Designing an antibody against a halobacterial HTH iclR-type protein

The starting design was an antibody Fv, a pair of heavy and light variable domains, set against an HTH iclR-type domain-containing protein from Halobacteria. All structures and binding effects here were computed, and none was checked by experiment.

Target sequence, possibly one domain of the protein: MRKSGSWMTIWDDRILEYIRKEDSGSPKQLAESGYVRVSKSHVSRRLRTLAEHGLLTHLGNGVYVITERGEAYLDGELDTGEAGSDASLEADSGNGDGNEG

Starting design: VH: EVQLVQSGAEVKKPGASVKVSCKASGYIPIGLSIHWVRQAPGQGLEWIGGILLHFGYAKYRQKFQGRVTMTADTSTSTVYMELSSLRSEDTAVYYCARRPGLSGSPDEEYTLDVWGQGTLVTVSS VL: DVQVTQSPSSLSASVGDRVTITCRSSQSLLLTGGINVLSWYLHKPGKAPQLLIYEASIRASGVPDRFSGSGSGTDFTLTISSLQPEDFATYYCMQDKYSPKTFGQGTKVEIK

Co-folded model of the target and the binder:
């Protein structure tokens, strides 16, 4: 069971699941996919917030990929509501290239 | 029509490295990824890793971590998979396959939908 | 790693037979939005794998309608309604909800 912090919205799970499934995602792709029922600008804000909490990495040009922490959240292995989580999130090297498992 | 064309067969000795290329033709969406899958003789299909072509961002199956490197040349729409410290059990046909990026265009969103023809890598002493 | 297990490992069948192959995942492949992230492939020796079904039940472009997929969550089925000579091959399911992507061990469909 996923443990979602109060900062998360109901669309964040779908965004993370979509990006894990598609290997990447962007505001345009997500807004046009029909998978989320919110505007492109809302999706863009959520992507930035998810990246700030270490669940996604921004590659440039609005393209995001999921981190090891994002995978752990989706798998119910991470509680995004715990105090100090942001510092702990970065310790897993979630922003690395090709070595994220 | 998108096609993936791979480099030719390779024969290598244990301990050597092999670098297999995969050239994508046709429209290449920014989110397109190329994945590598192998099949050893008498075995099933095994995912090795994948790379976002436009970004050179790669993820590898942990089993191959430290031995595999994937790179991309966006100017030629070509990705490369290099496998080092080869062992006899690395003998396999290596396939590249694409995952199209989602877009607002008519392109279909599939999992691994288009596959290269395969590259036989034989590791023998 | 999420395990996907196919049944049977092999089968013998005649042209015209109905063939059913199952795939079971160790974890649910159902996304919050209702999509099952499970694909089916056909593979013949010397040829590239061919996508048949994606998202558990959607037939890929150009795939004959004798192929159908069903199931949800952990249990999935590929059905070939009337086997043709070109359908003798090994079939694989693949999950890509989780990293790493994992394939079933394969089901070899042989001519009787």
């Amino acid at each position: 069971m996923r443990k979602s912090g109060s900062w998360m919205t109901i669309w964040d799970d779908r965004i993370l699941e979509y990006i894990r499934k598609e290997d990447s995602g962007s505001p345009k792709q997500l807004a046009e996919s029909g998978y989320v029922r919110v505007s492109k600008s809302h999706v863009s804000r959520r992507l930035r917030t998810l990246a700030e909490h270490g669940l996604l990495t921004h590659l440039g040009n609005g393209v995001y990929v999921i981190t090891e922490r994002g995978e752990a959240y989706l798998d119910g292995e991470l509680d995004t509501g715990e105090a100090g989580s942001d510092a702990s999130l970065e310790a897993d090297s979630g922003n690395g290239d090709g070595n994220e498992g | 029509e998108v096609q993936l064309v791979q480099s030719g067969a390779e024969v290598k000795k244990p301990g050597a490295s092999v670098k297999v290329s995969c050239k994508a033709s046709g429209y290449i969406p920014i989110g397109l990824s190329i994945h590598w899958v192998r099949q050893a003789p008498g075995q099933g299909l095994e995912w090795i890793g994948g790379i976002l072509l436009h970004f050179g961002y790669a993820k590898y199956r942990q089993k191959f971590q430290g031995r595999v490197t994937m790179t991309a040349d966006t100017s030629t729409s070509t990705v490369y998979m290099e496998l080092s410290s080869l062992r006899s059990e690395d003998t396999a046909v290596y396939y590249c396959a694409r995952r199209p990026g989602l877009s607002g265009s008519p392109d279909e969103e599939y999992t691994l939908d288009v596959w290269g023809q395969g590259t036989l890598v034989t590791v023998s002493s | 790693d999420v395990q996907v297990t196919q049944s049977p490992s092999s089968l013998s069948a005649s042209v015209g037979d109905r063939v059913t192959i199952t795939c079971r995942s160790s974890q649910s492949l159902l996304l919050t939005g209702g999509i099952n992230v499970l694909s089916w492939y056909l593979h013949k020796p010397g040829k590239a794998p061919q996508l048949l079904i994606y998202e558990a039940s959607i037939r890929a472009s150009g795939v004959p309608d004798r192929f159908s997929g069903s199931g949800s969550g952990t249990d999935f089925t590929l059905t070939i309604s009337s086997l043709q000579p070109e359908d003798f091959a090994t079939y694989y399911c693949m999950q890509d909800k989780y990293s790493p992507k994992t394939f079933g061990q394969g089901t070899k469909v042989e001519i009787k």

Residues are numbered sequentially along each chain, and the antibody's are marked heavy or light.

In the starting model, heavy S33, H35 and R99 and light K101 surrounded target D23 with hydrogen bonds and salt bridges. Heavy F55 and Y57 covered a hydrophobic patch of target L59, V63 and V65, while heavy K59 paired with target E71. The first light-chain binding loop lay against target E17 and Y35. Each step below was built on and compared with the working design, the best one up to that point.

Step 1. Introducing heavy F55I/K59N gave much looser predicted binding. In the second heavy loop, these replacements removed both the ring on target L59 and V63 and the charge paired with target E71. The variant could not be placed reliably, and either loss may have been responsible.

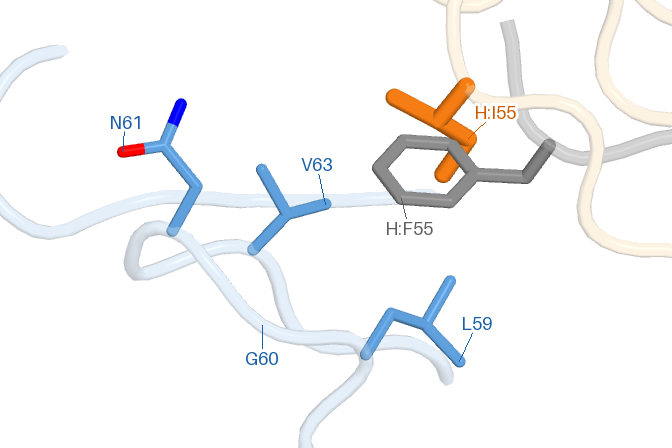
Heavy F55I near target L59 and V63, with the old side chain in gray, the new one in orange and target residues in blue. The close-ups each come from a single predicted structure, whose polar contacts are dashed; the discussion ignores those that don't recur across predictions.

Step 2. In the heavy K59D/L102H variant, modelled recognition of the target was far poorer, with no dependable pose. Aspartate would be expected to repel target E71, the lysine's former partner. Histidine also brought a more polar group to where leucine had rested on target Y18 and Q29.

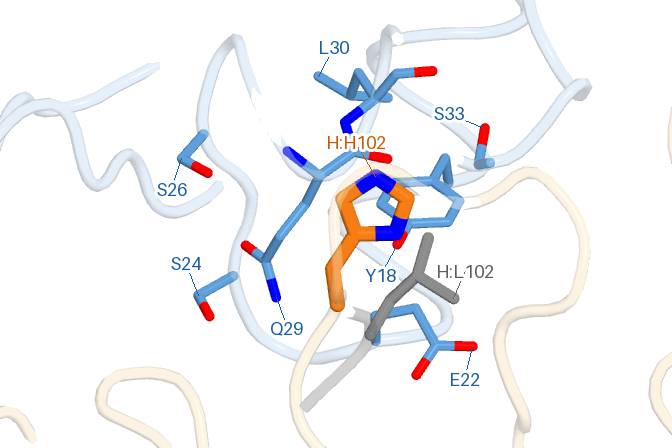
Heavy L102H, overlaid on the earlier pose, near target Y18 and Q29.

Step 3. Taken together, heavy R99F and light L31I/T32S appeared to disfavor predicted binding strongly. Phenylalanine stayed against target E22 and D23 but could not keep arginine's salt bridges to them. Light I31 traded target E17 for K21, and light S32 lacked threonine's hydrogen bond to target R2. The combined loss of polar contacts was a plausible cause.

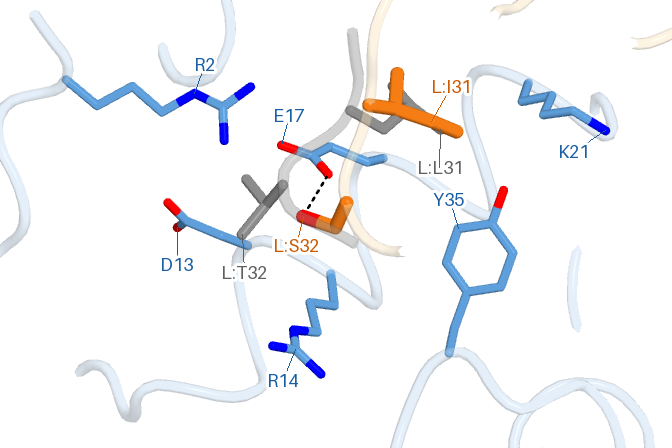
Light L31I/T32S among target R2, E17, K21 and Y35.

Step 4. For heavy S33Y/L102F, the predicted call was sharply reduced binding. Tyrosine still touched target D23 but lost the hydrogen bond that the small serine had made. Heavy F102 lay on target S26, Q29 and V63, and heavy I30 lost its own contact with that valine.

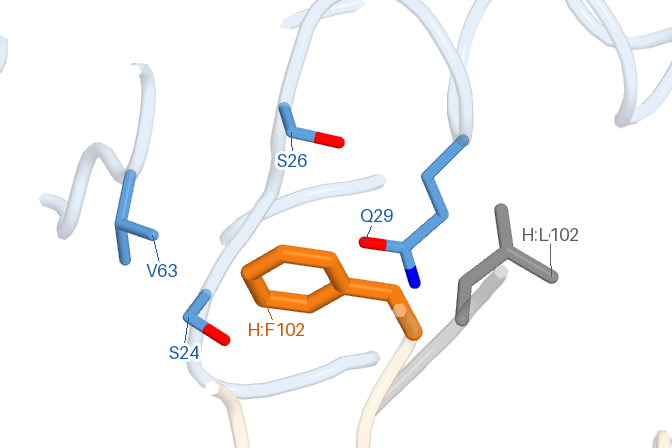
Heavy L102F near target S26, Q29 and V63, with the old binder overlaid on the new pose.

Step 5. With heavy Y57L, the computed verdict was severe impairment. Leucine still reached target L59 and V65, so the local contacts did not explain the drop. Elsewhere, heavy L102 left target Y18 and light G33 lost its backbone hydrogen bond to target Y35, suggesting a change in how the antibody sat.

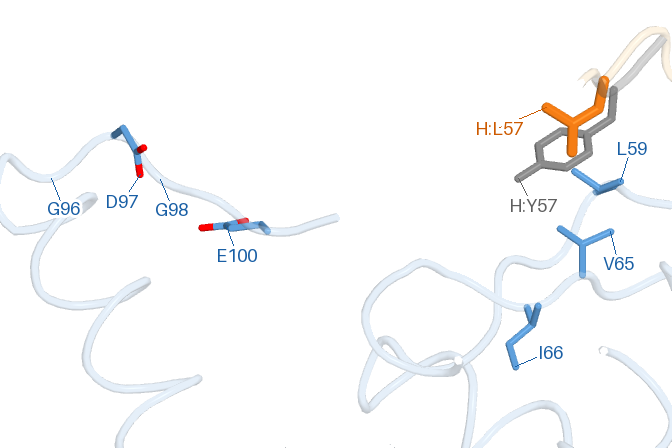
Heavy Y57L beside target L59, V65 and I66.

Step 6. Introducing heavy L52Y loosened predicted binding greatly and left no trustworthy pose. Leucine had fitted against target S24, next to the polar network around target D23. That spot probably had too little room for a tyrosine ring.

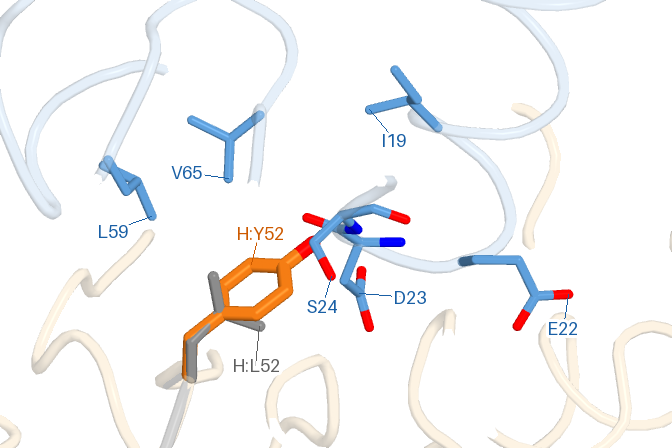
Heavy L52Y, overlaid on the earlier pose, near target D23 and S24.

Step 7. In the heavy G104F variant, predicted recognition was poorer. Glycine had only grazed target K28 and E32, and the new ring settled against that lysine. However, heavy R99 lost its salt bridge to target E22, and heavy L102 its backbone hydrogen bond to target Q29. The third heavy loop may have needed glycine's flexibility.

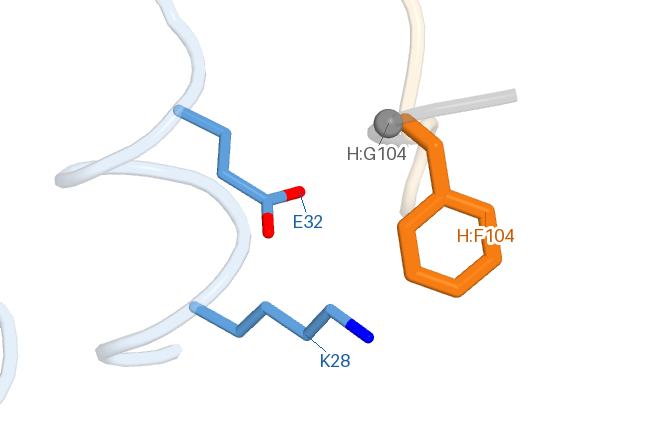
Heavy G104F beside target K28 and E32.

Step 8. Taken on its own, light K97A appeared to favor binding in the model. This lysine, in the third light loop, had held a positive charge near target R2. Alanine removed the charge and kept the backbone hydrogen bond to target R20, so relief of repulsion was the likely benefit. The variant became the working design.

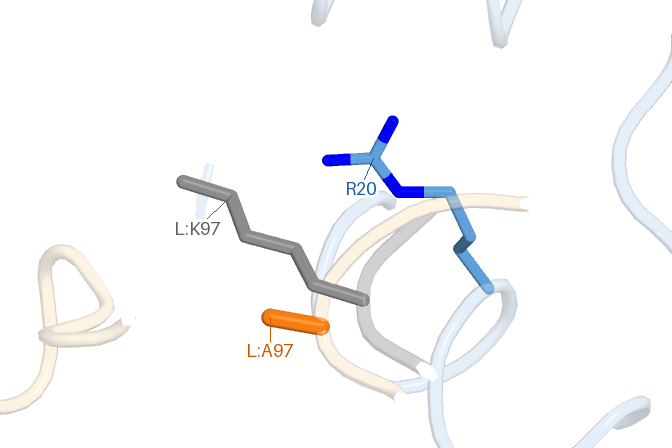
Light K97A beside target R20.

Step 9. For heavy S33K with light A97K/P100L, the prediction was greatly reduced binding, without a credible pose. A long lysine replaced the serine bonded to target D23, and the charge just removed at light 97 returned. Light P100 had made no consistent contact, though it may have shaped its loop.

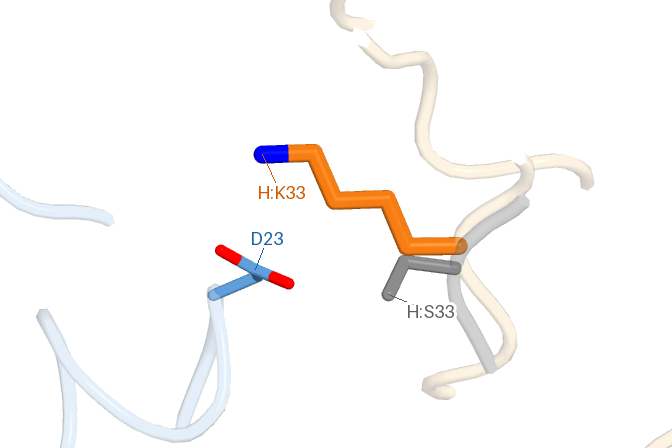
Heavy S33K beside target D23.

Step 10. With heavy L52N/R99H and light T32N, the modelled verdict was major impairment, and the placement was uncertain. Heavy L52 had lain on target D23 and S24, heavy R99 had formed a salt bridge with that aspartate, and light T32 had hydrogen-bonded to target E17. Their separate contributions could not be untangled.

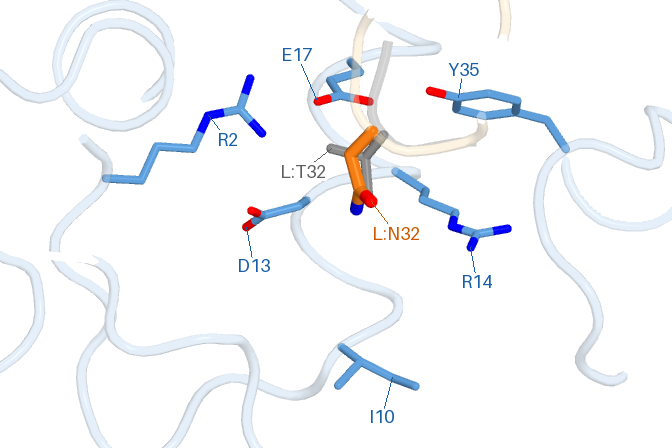
Light T32N, overlaid on the earlier pose, near target R14, E17 and Y35.

Step 11. Introducing heavy L102F/D113A gave tighter predicted binding, and both replacements were carried forward. Phenylalanine kept leucine's contact with target Q29 but not Y18, while heavy 113 had no regular partner before or after. New contacts arose elsewhere: heavy G31 with target S24, heavy F55 with target G60, and light L31 with target K21. The benefit may therefore have been indirect.

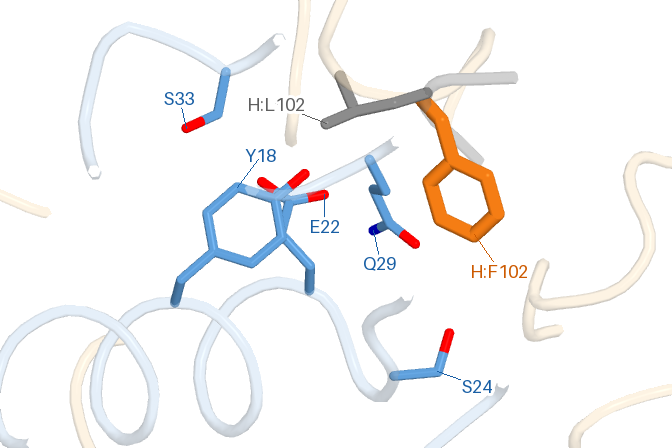
Heavy L102F among target Y18, E22 and Q29.

Step 12. In the variant combining heavy R99F/P106N with light A97Y, computed recognition was better, and the pose shifted. Heavy 99 gave up its salt bridges, but heavy N106 made a backbone-to-backbone hydrogen bond with target E32, where proline had made no lasting contact. Light Y97 spread across target E17, R20 and K21 in place of alanine's backbone bond, and heavy F102 gained target Y18 and K21. These gains apparently outweighed the losses, and all three replacements entered the working design.

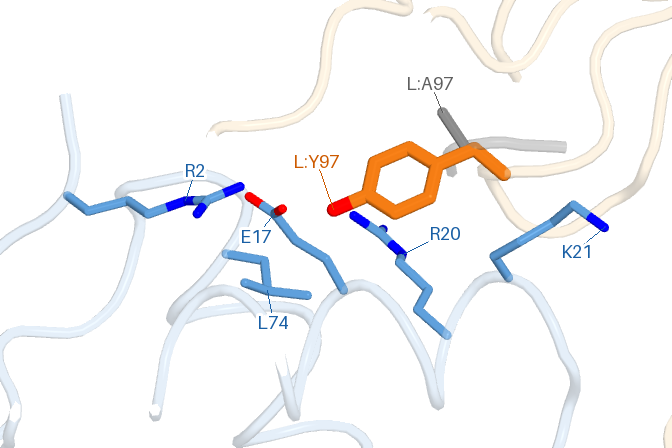
Light A97Y among target E17, R20 and K21.

Step 13. Taken as a set, heavy G31S/Y57M/A58L appeared about neutral for predicted binding and was not kept. Heavy 31 exchanged a backbone hydrogen bond to target S24 for a hydrogen bond to target Q29. Methionine held target L59 but not V65, and heavy 58 stayed out of steady contact. Small gains and losses may have cancelled.

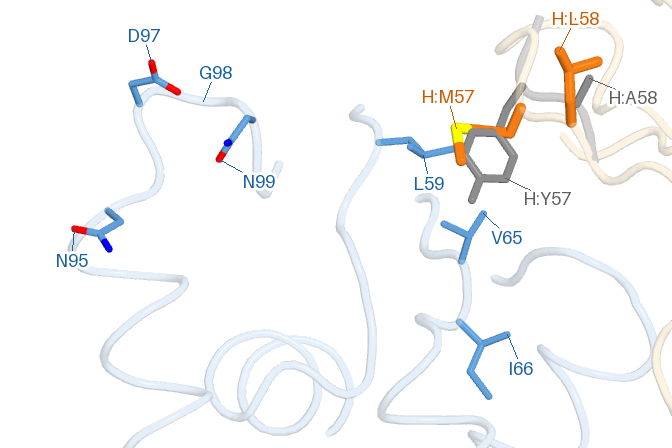
Heavy Y57M/A58L near target L59, V65 and I66.

Step 14. For light Y97I, the predicted call was drastically reduced binding, with no reliable pose. A branched isoleucine probably could not reproduce tyrosine's broad contact with target E17, R20 and K21. Since alanine had served earlier, the ring may have become important in the shifted pose, or branching close to the backbone may have fitted badly.

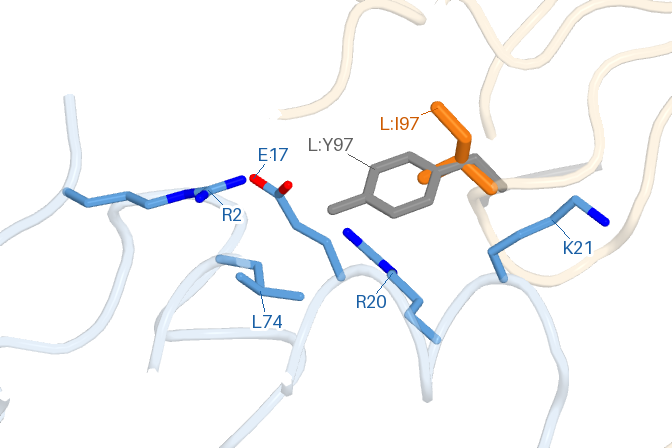
Light Y97I, overlaid on the earlier pose, near target E17, R20 and K21.

Step 15. With heavy F102L and light T32Q, the computed verdict was essentially no change, and the working design stood. Leucine retained target Y18 and K21, lost target Y35 and added a backbone hydrogen bond to target E22. Light Q32 kept only the backbone bond to target E17. The ring at heavy 102 thus seemed dispensable in this setting.

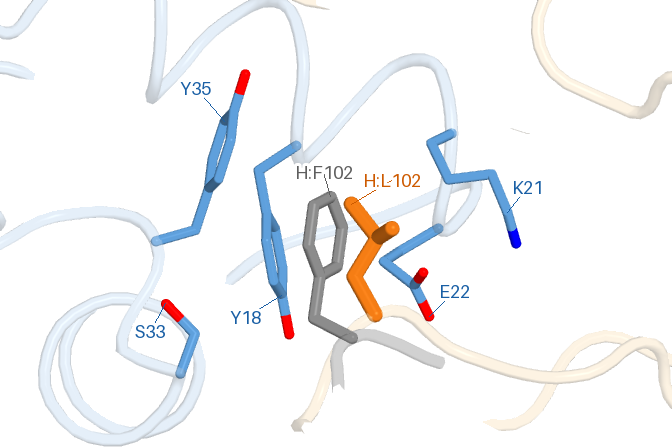
Heavy F102L among target Y18, K21, E22 and Y35.

Step 16. Introducing heavy Y57Q with light L31Y/G33M gave looser predicted binding. The polar glutamine touched target L59 but no longer V65. Light Y31 left target Y35 and hydrogen-bonded to target R20, while light M33 replaced glycine's backbone bond to target Y35 with side-chain packing. Light Y97 also lost target K21, so the cost may have been spread over several sites.

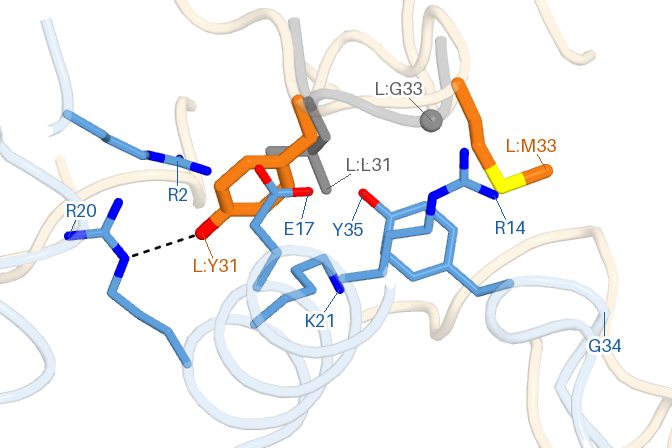
Light L31Y/G33M near target R14, E17, R20 and Y35.

Step 17. In the variant with heavy F55L/S105P and light L31H, modelled recognition was poorer. Leucine kept target V63 but lost L59, and histidine bonded to target Y35 but left E17. The backbone bonds from heavy 105 and 106 to target S33 and E32 both disappeared, perhaps because proline lacks an amide hydrogen and constrains the loop.

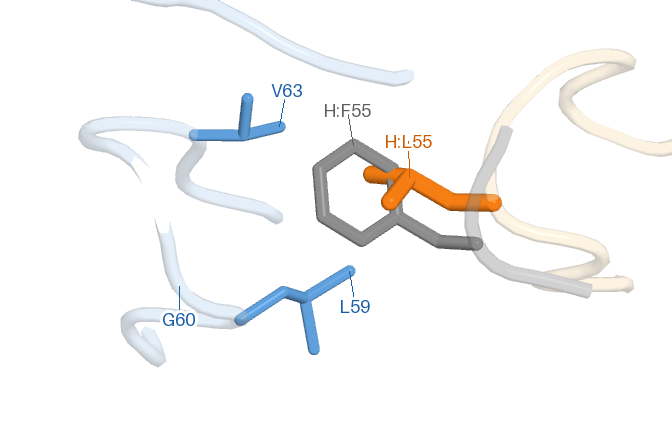
Heavy F55L beside target L59, G60 and V63.

Step 18. Taken on its own, heavy G56L appeared binding-neutral in the model and was not adopted. Although it lay between the two rings covering the hydrophobic patch, neither glycine nor leucine engaged the target consistently, which probably explained the indifference.

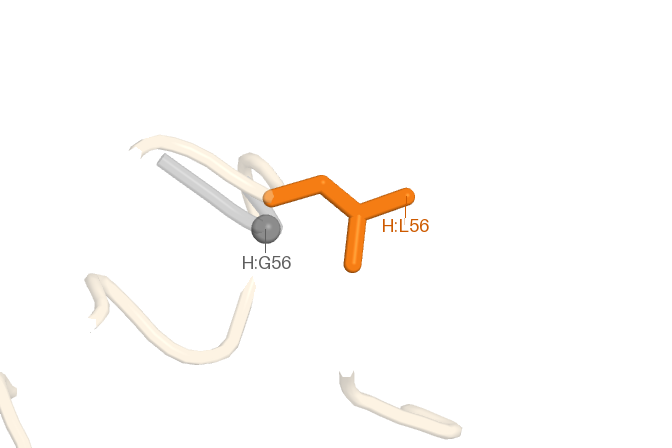
Heavy G56L, with no target residue close enough to draw.

The best design overall came from step 12 and carried heavy R99F/L102F/P106N/D113A and light K97Y. It was predicted to bind far better than the start, and its interface was modelled with confidence.

Final design: VH: EVQLVQSGAEVKKPGASVKVSCKASGYIPIGLSIHWVRQAPGQGLEWIGGILLHFGYAKYRQKFQGRVTMTADTSTSTVYMELSSLRSEDTAVYYCARFPGFSGSNDEEYTLAVWGQGTLVTVSS VL: DVQVTQSPSSLSASVGDRVTITCRSSQSLLLTGGINVLSWYLHKPGKAPQLLIYEASIRASGVPDRFSGSGSGTDFTLTISSLQPEDFATYYCMQDYYSPKTFGQGTKVEIK

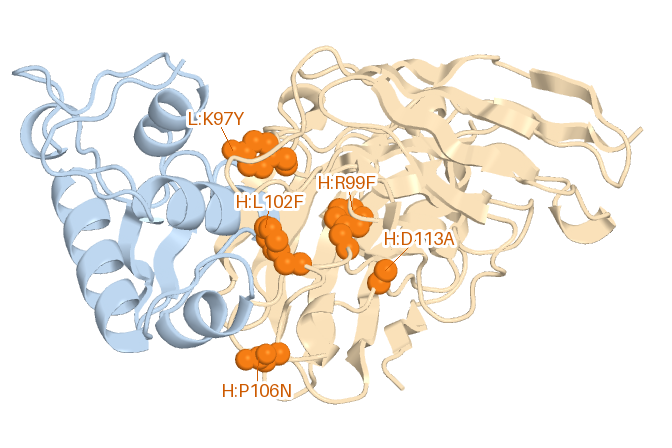
The final complex, with the target in pale blue, the binder in pale orange and side chains that differ from the start as orange spheres.

For this target, the predictions favored polar partners around target D23: a small hydrogen-bonding serine at heavy 33, supported by heavy H35 and the positive light K101, with a modestly sized leucine nearby at heavy 52. They favored hydrophobic cover for target L59, V63 and V65, supplied by rings at heavy 55 and 57, although methionine at heavy 57 passed in one combination. Heavy K59 complemented target E71, but was never varied alone.

Along the target helix bearing E17, R20 and K21, the models favored an uncharged residue at light 97, tyrosine in the final pose, and phenylalanine or leucine at heavy 102. Light L31, T32 and G33 held target E17 and Y35, while the backbone of heavy 105 and 106 paired with target S33 and E32.

The predictions argued against lysine or isoleucine at light 97, bulky rings at heavy 52 or 104, and leucine at heavy 57. Less directly, they discouraged large residues at heavy 33, loss of the positive charge at heavy 59 and proline at heavy 105. They also favored judging replacements in context, since heavy R99F and L102F each appeared in both a much poorer variant and an improved one.